# A minibinder interface with a Maricaulis outer membrane β-barrel protein

The target was the outer membrane protein beta-barrel domain-containing protein from Maricaulis.

Target sequence: MQPIKLNKVIQMFRTVLVSSLSVLALAAGASAQEGQIRLGAGYEAADFDGVDFDTVVVRGSYDFTRYLGVEGQLNIGLGDESLTVGGLTGDVSLDYVAGVFGVVRPWSNEDGSVFLRAGYTTTEAEASAAGLNFSASDEAWAYGVGGEYFFDARNGIRADYTRYDYDDGGDADFFGVSYVRRIGG

Starting binder: QKYKVKVEAKDDGVPPELFELVKEEVDEFVEEVDEDKDGPGFMEFIINVVIIIIIVAKKYLLKNNQ

The predicted pose of the binder on its target:
Amino acid sequence: MQPIKLNKVIQMFRTVLVSSLSVLALAAGASAQEGQIRLGAGYEAADFDGVDFDTVVVRGSYDFTRYLGVEGQLNIGLGDESLTVGGLTGDVSLDYVAGVFGVVRPWSNEDGSVFLRAGYTTTEAEASAAGLNFSASDEAWAYGVGGEYFFDARNGIRADYTRYDYDDGGDADFFGVSYVRRIGG
Amino acid sequence: QKYKVKVEAKDDGVPPELFELVKEEVDEFVEEVDEDKDGPGFMEFIINVVIIIIIVAKKYLLKNNQ
Repeated sequence: MQPIKLNKVIQMFRTVLVSSLSVLALAAGASAQEGQIRLGAGYEAADFDGVDFDTVVVRGSYDFTRYLGVEGQLNIGLGDESLTVGGLTGDVSLDYVAGVFGVVRPWSNEDGSVFLRAGYTTTEAEASAAGLNFSASDEAWAYGVGGEYFFDARNGIRADYTRYDYDDGGDADFFGVSYVRRIGG
Repeated sequence: QKYKVKVEAKDDGVPPELFELVKEEVDEFVEEVDEDKDGPGFMEFIINVVIIIIIVAKKYLLKNNQ
């Protein structure tokens, strides 16, 4: 049997992709348009009630219409947060966040867009102290807003803010800046 | 079954008695969290586990200094 993490990620991707395509197929039925693909990469700062983490992010997306699309996202955490109690130090870090979002662009043209998104995500974090390692994961609904500006036909920048609402409690705020590239037409 | 959790020895030098004490206390805390509808959020939970590990390790070291 494959490692649980890899197999679970693959199964989650398949399930979310199929479900997202079904919903977006209904939305796209009103418009026969060529889709736009975007790839993105950048930085997101994550804030969990004052505990801050740096991450790198990659995205891929597909627009069914000018107004409606879907995107996948993966964040990889950078560095640790430390705490010290009684001369002993513990460290906490984000491993990853992975998710799929539906995207709505109420204002969109060749120069850029303003968008809203909502999605479902999974997060894994790790911590260590006294030579021991601990990890935990949970899922979250996520809701965000952002904008894109394209300085030529293919290349642009994106800024966004996303709120994560974890299924078993707690929330986080992610602030991102990334490079975006239109692929194809 | 909130927060899927795993505890491991990171270093070979961790005394087996300490690991067992930590695992026992962490497992007990996880059970409390699972039963509490107003329990800690995700990051708060992780920080609380770190604090538990530190406290247990400190008590172990004090015992073994005497």

All structures and binding effects described here were computed, not measured, and remain predictions however plausible they seem.

## Strand 1 and its flanking loops

The binder mutation K6H left the modelled interaction about as strong as in the starting design, the initial parent sequence. Position 6 lay in the binder's strand 1, and both lysine and histidine made a backbone hydrogen bond to target S135. Such main-chain pairing can be indifferent to the side chain.

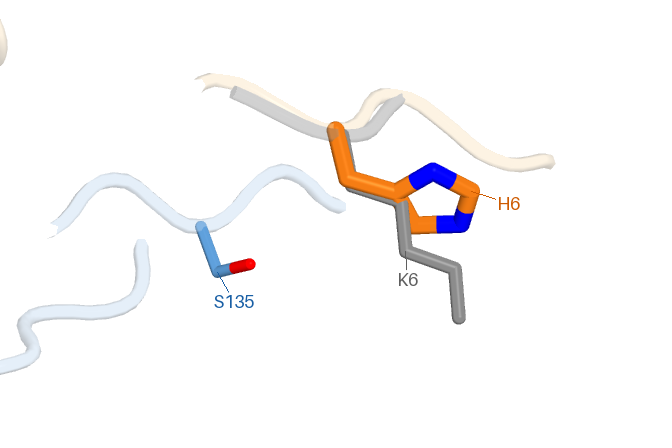
K6H beside target S135, with the old side chain in gray, the new one in orange and the target in blue. The close-ups each come from a single predicted structure, whose polar contacts are dashed; the discussion ignores those that don't recur across predictions.

Y3H made the binder less likely to bind, by the model, and was dropped. From the loop before the strand, tyrosine had rested against target D138 and D168 and hydrogen-bonded to the latter's backbone. Histidine held no lasting contact, perhaps because its smaller, more polar ring covered this surface poorly.

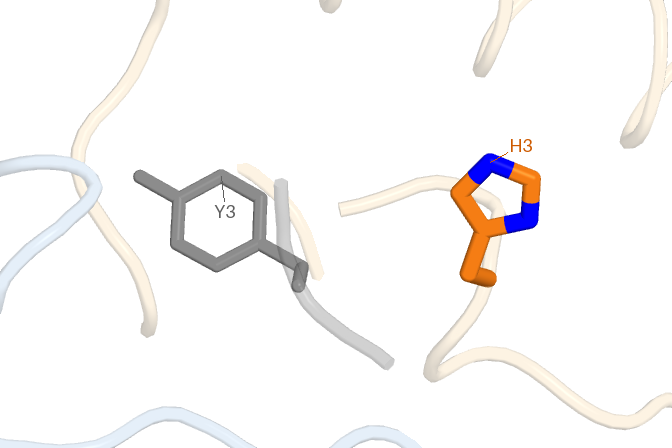
Y3H, with the old binder overlaid on the new pose and no target residue near enough to draw.

With E8L/K10L, the predicted likelihood of binding hardly moved, and the parent sequence stayed. Strand position 8 and loop position 10 kept their backbone bonds to target N133 and G131, respectively. Binder L10 touched target N133 as well as G131 and L132, but the added hydrophobic surface brought no evident benefit.

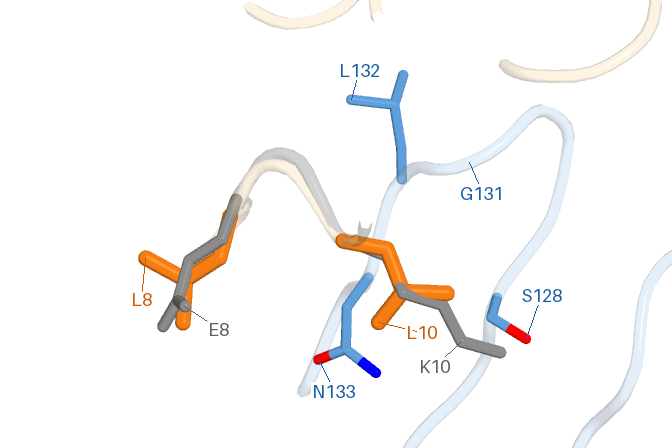
E8L/K10L near target S128, G131, L132 and N133.

The K4R variant was about as likely to bind as the parent sequence, by the model, and was not kept. Arginine preserved the strand's backbone pairing with target S137, adding a hydrogen bond to that residue and a salt bridge to target E139. Competition from water may have offset these polar gains.

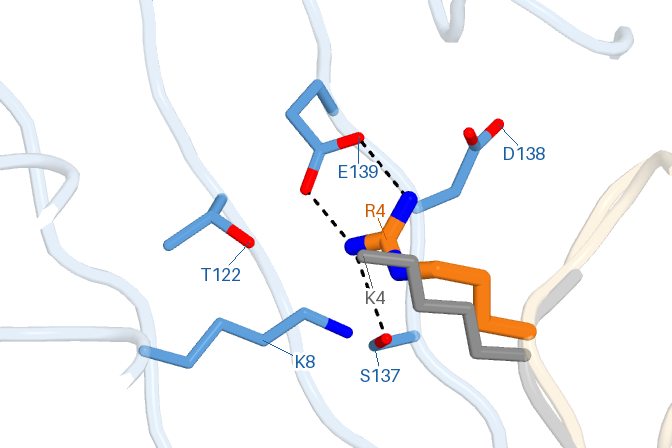
K4R with target S137, D138 and E139 among the surrounding residues.

## Helix 2 and the paired strand

K58L made no appreciable difference to the modelled interaction and was set aside. In helix 2, lysine's hydrogen bond to the backbone of target G86 gave way to leucine contacts with target G86 and L88, apparently an even trade.

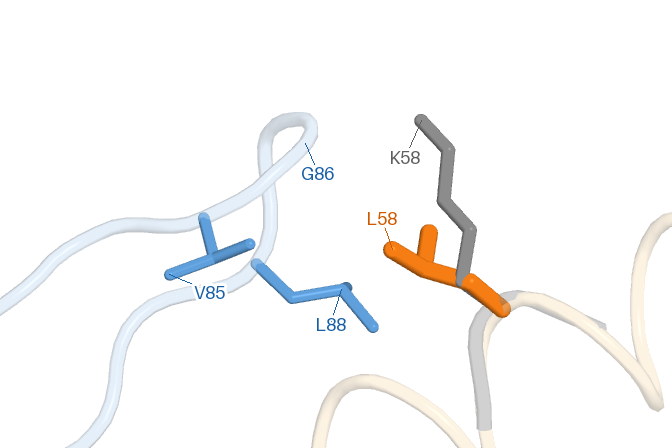
K58L beside target V85, G86 and L88.

After K4N, the modelled interaction was essentially as strong as before, and lysine was retained. The backbone pairing with target S137 disappeared, but asparagine made a different hydrogen bond to the same residue, and the backbone of binder Y3 bonded to target D168. These may have compensated.

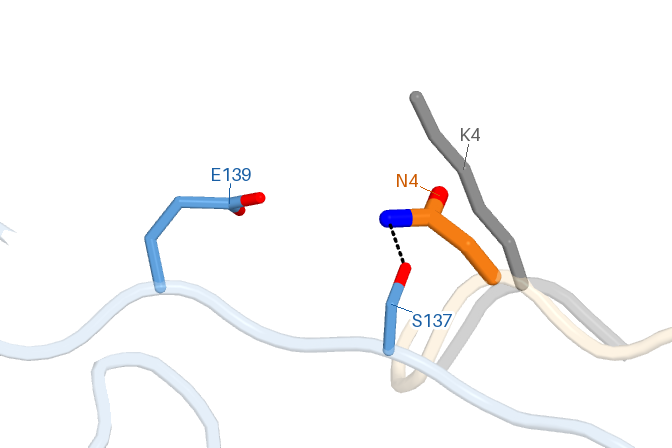
K4N near target S137 and E139.

G41T left the binder no more or less likely to bind, by the model, and was not adopted. Glycine, in the loop before helix 2, had only grazed target G169 and G170. Threonine settled against them and hydrogen-bonded to target D49. However, binder E44 came near the like-charged D49 and binder F42 lost target Y166, possibly cancelling the gains.

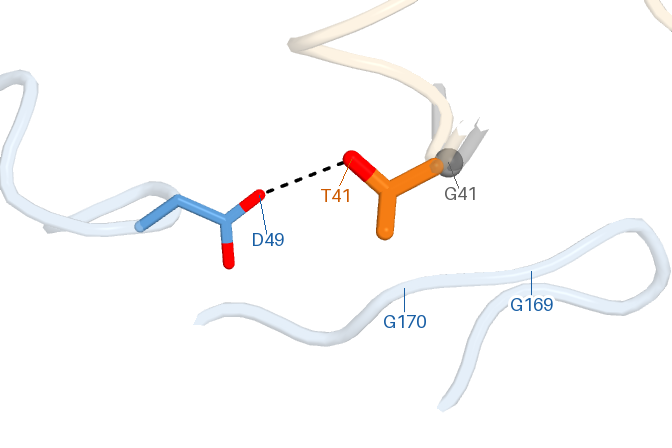
G41T with target D49, G169 and G170.

The modelled interaction got much weaker with G41L/V50H, which was discarded. Leucine leaned on target G169 and G170. In helix 2, valine had touched target L83, while histidine also reached G90, D91, V92 and A127 and hydrogen-bonded to the target backbone at D91 and S128. Meanwhile, binder F42 lost its contact with target Y166 and its backbone bond to G169, and binder I46 lost target V92. Burying a polar ring or disturbing the loop could have been costly, but neither mutation was tested alone.

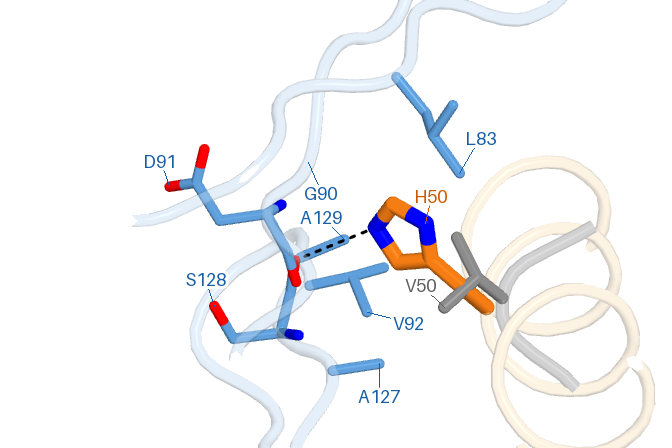
V50H, from G41L/V50H, amid target L83, G90, D91, V92, A127 and S128.

E8D had little effect on the predicted likelihood of binding, so the parent sequence stood. The shorter acid kept the backbone bond to target N133, suggesting again that this strand position worked through its main chain.

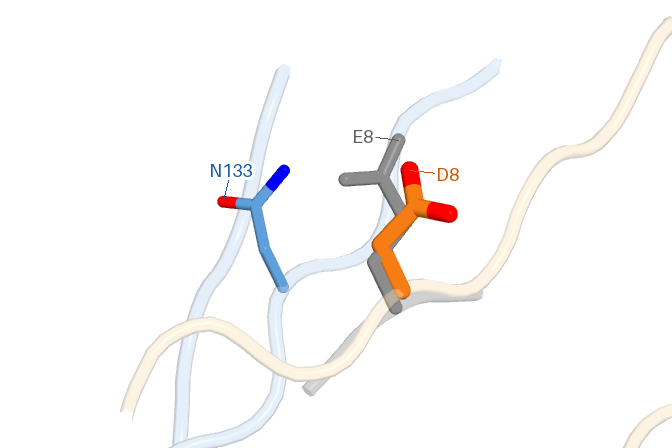
E8D opposite target N133.

V50L made the binder more likely to bind, by the model, and entered the parent sequence. Leucine kept valine's contact with target L83 and extended to G90 and A127. Elsewhere, binder I46 gained target A125, and binder V26 gained target F134. A longer aliphatic side chain probably filled this largely nonpolar patch better, without burying polar atoms as histidine would.

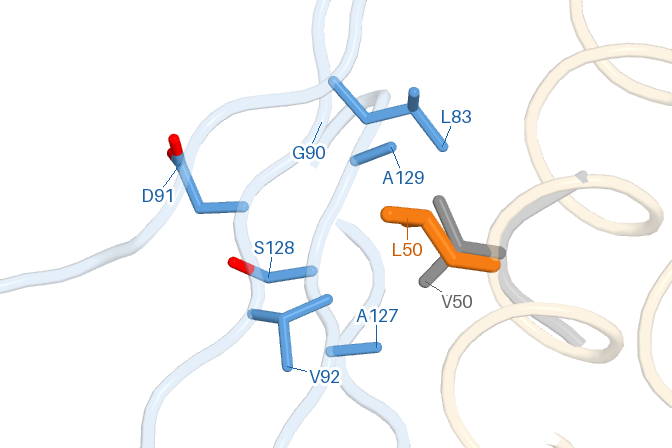
V50L with target L83, G90, V92, A127 and their neighbours.

## Around target F134 and the nearby loops

With K4T/V49M, the modelled interaction got weaker than in the parent sequence, now carrying V50L, and both mutations were dropped. In that parent, binder K4 formed a salt bridge to target E139; threonine lost it but kept the backbone bond to target S137. In helix 2, methionine touched target F134 as valine had. The lost charge or methionine's flexibility might have mattered, although the uncharged K4N had been tolerated in the starting design.

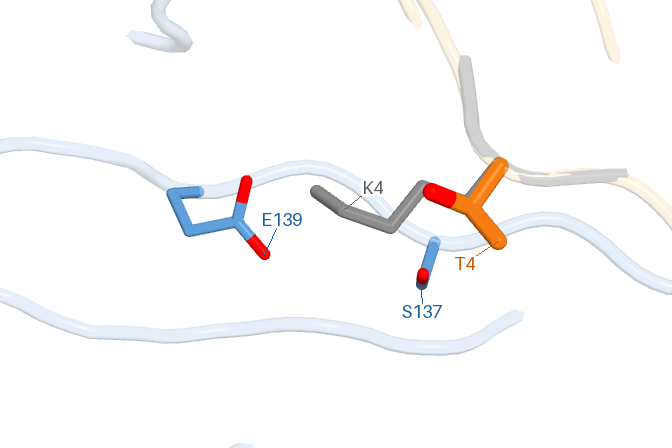
K4T, from K4T/V49M, near target S137 and E139.

K6A/E8D left the modelled interaction roughly unchanged and was not carried forward. Both backbone bonds, to target S135 and N133, survived the shortened side chains, in line with the earlier variants at these strand positions.

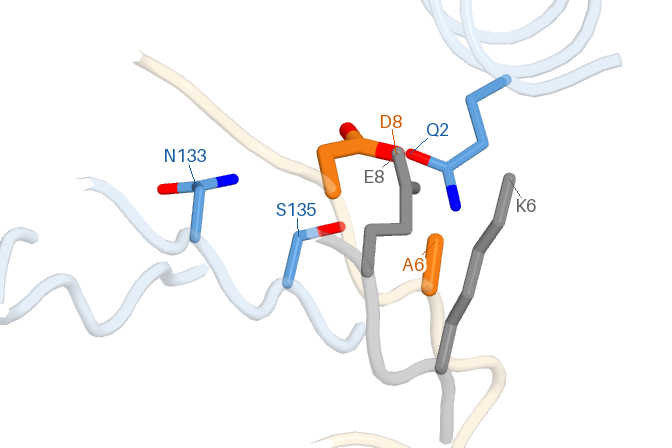
K6A/E8D with target Q2, N133 and S135.

By the model, V5L was about as likely to bind as the parent sequence, which was retained. Either side chain met target F134 from the strand. Backbone pairing with target S137 shifted from binder K4 to Y3, while target F134 gained binder L50 but lost V26 and F45. The extra bulk seemed merely to redistribute contacts.

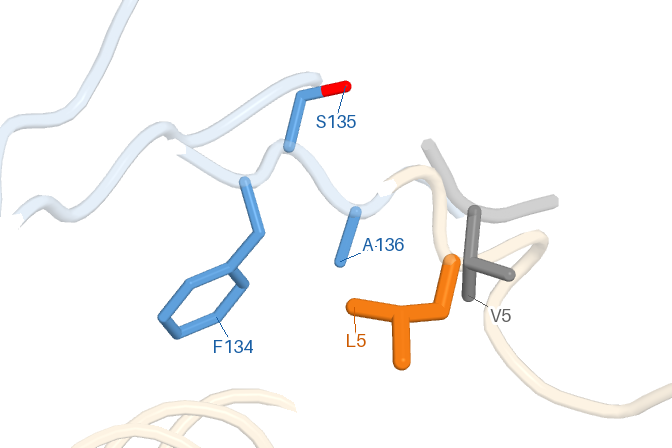
V5L beside target F134, S135 and A136.

Y3F/V7F made the modelled interaction much stronger, and both mutations joined V50L in the parent sequence. Binder F3 still lay against target D138 and D168, without tyrosine's hydrogen bond. In the strand, V7 had touched target F134, whereas F7 spanned both L132 and F134. The helices also gained contacts: binder V30 with target F134, L50 with target V92, and I54 with target L83. The larger ring at position 7 may have consolidated this hydrophobic cluster, but the effect could not be assigned to either mutation alone.

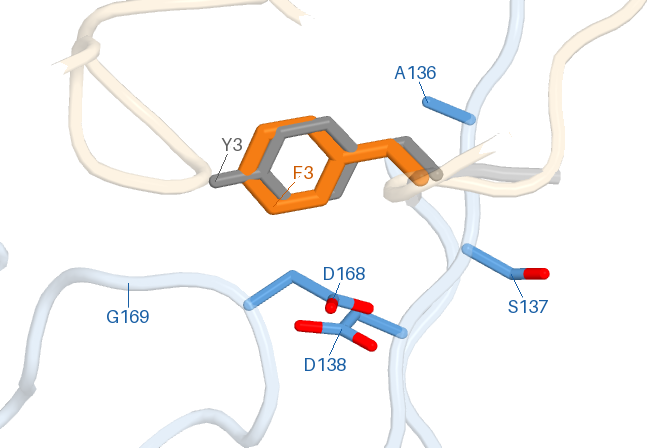
Y3F, from Y3F/V7F, near target S137, D138, D168 and G169.

The A9R/P40I variant was less likely to bind than this new parent sequence, by the model, and was rejected. Strand position 9 only skimmed target G131 and L132 with either side chain. Loop position 40 remained peripheral, brushing target G169 and G170 in addition to D168. The contacts did not explain the decline.

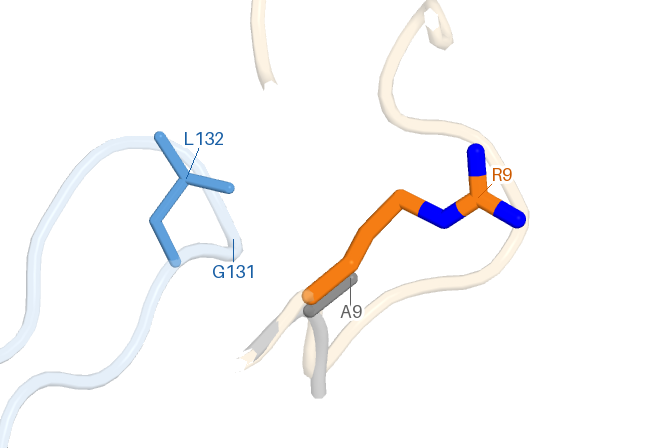
A9R, from A9R/P40I, beside target G131 and L132.

V5T/P40I produced no clear change in the modelled interaction and was not kept. Threonine, similar in shape to valine, maintained the contact with target F134, while isoleucine lightly touched target D168 and G169. Tolerance of P40I here pointed to A9R as the likelier liability in the previous variant, without proving it.

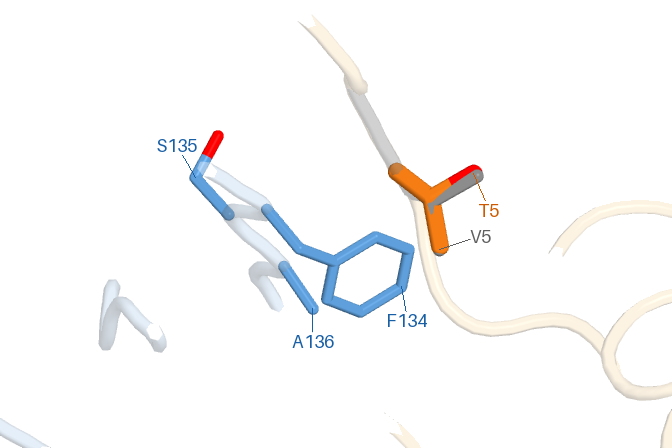
V5T, from V5T/P40I, with target F134, S135 and A136.

## The whole interface

The best design overall carried Y3F/V7F/V50L. By the model, it was far more likely to bind than the starting design, and its interface was predicted with confidence.

Final binder: QKFKVKFEAKDDGVPPELFELVKEEVDEFVEEVDEDKDGPGFMEFIINVLIIIIIVAKKYLLKNNQ

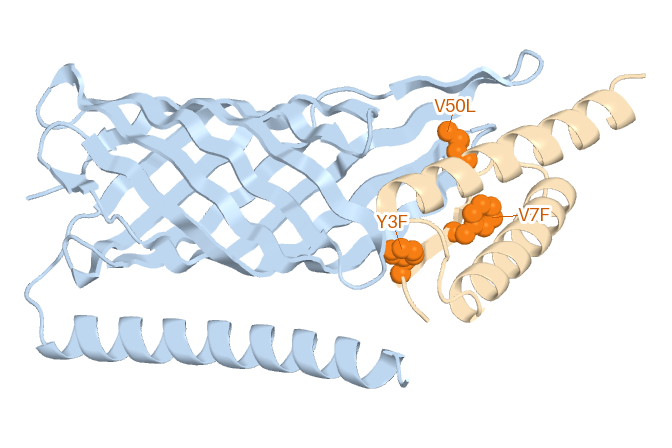
The final complex, with the target in pale blue, the binder in pale orange and the Y3F/V7F/V50L side chains as orange spheres.

The predictions favored a binder strand paired with target S137, S135, N133 and G131 through the backbone of positions 4, 6, 8 and the adjoining loop position 10. Several side chains were tolerated there, and extra polar or hydrophobic contacts brought no clear gain.

They also favored nonpolar cover for target L132 and F134, supplied by binder V5, F7 and both helices. Phenylalanines at binder positions 3 and 7, introduced together, gave the largest predicted gain. Along helix 2, F42, I46, L50 and I54 formed a hydrophobic face, with leucine the best residue tried at position 50 for the patch around target L83, G90 and A127.

The predictions argued against histidine at binder position 3 and against the combinations K4T/V49M, A9R/P40I and especially G41L/V50H. Overall, they favored preserving the strand pairing and fitting aromatic or aliphatic side chains to the target's nonpolar surface over simply adding hydrogen bonds.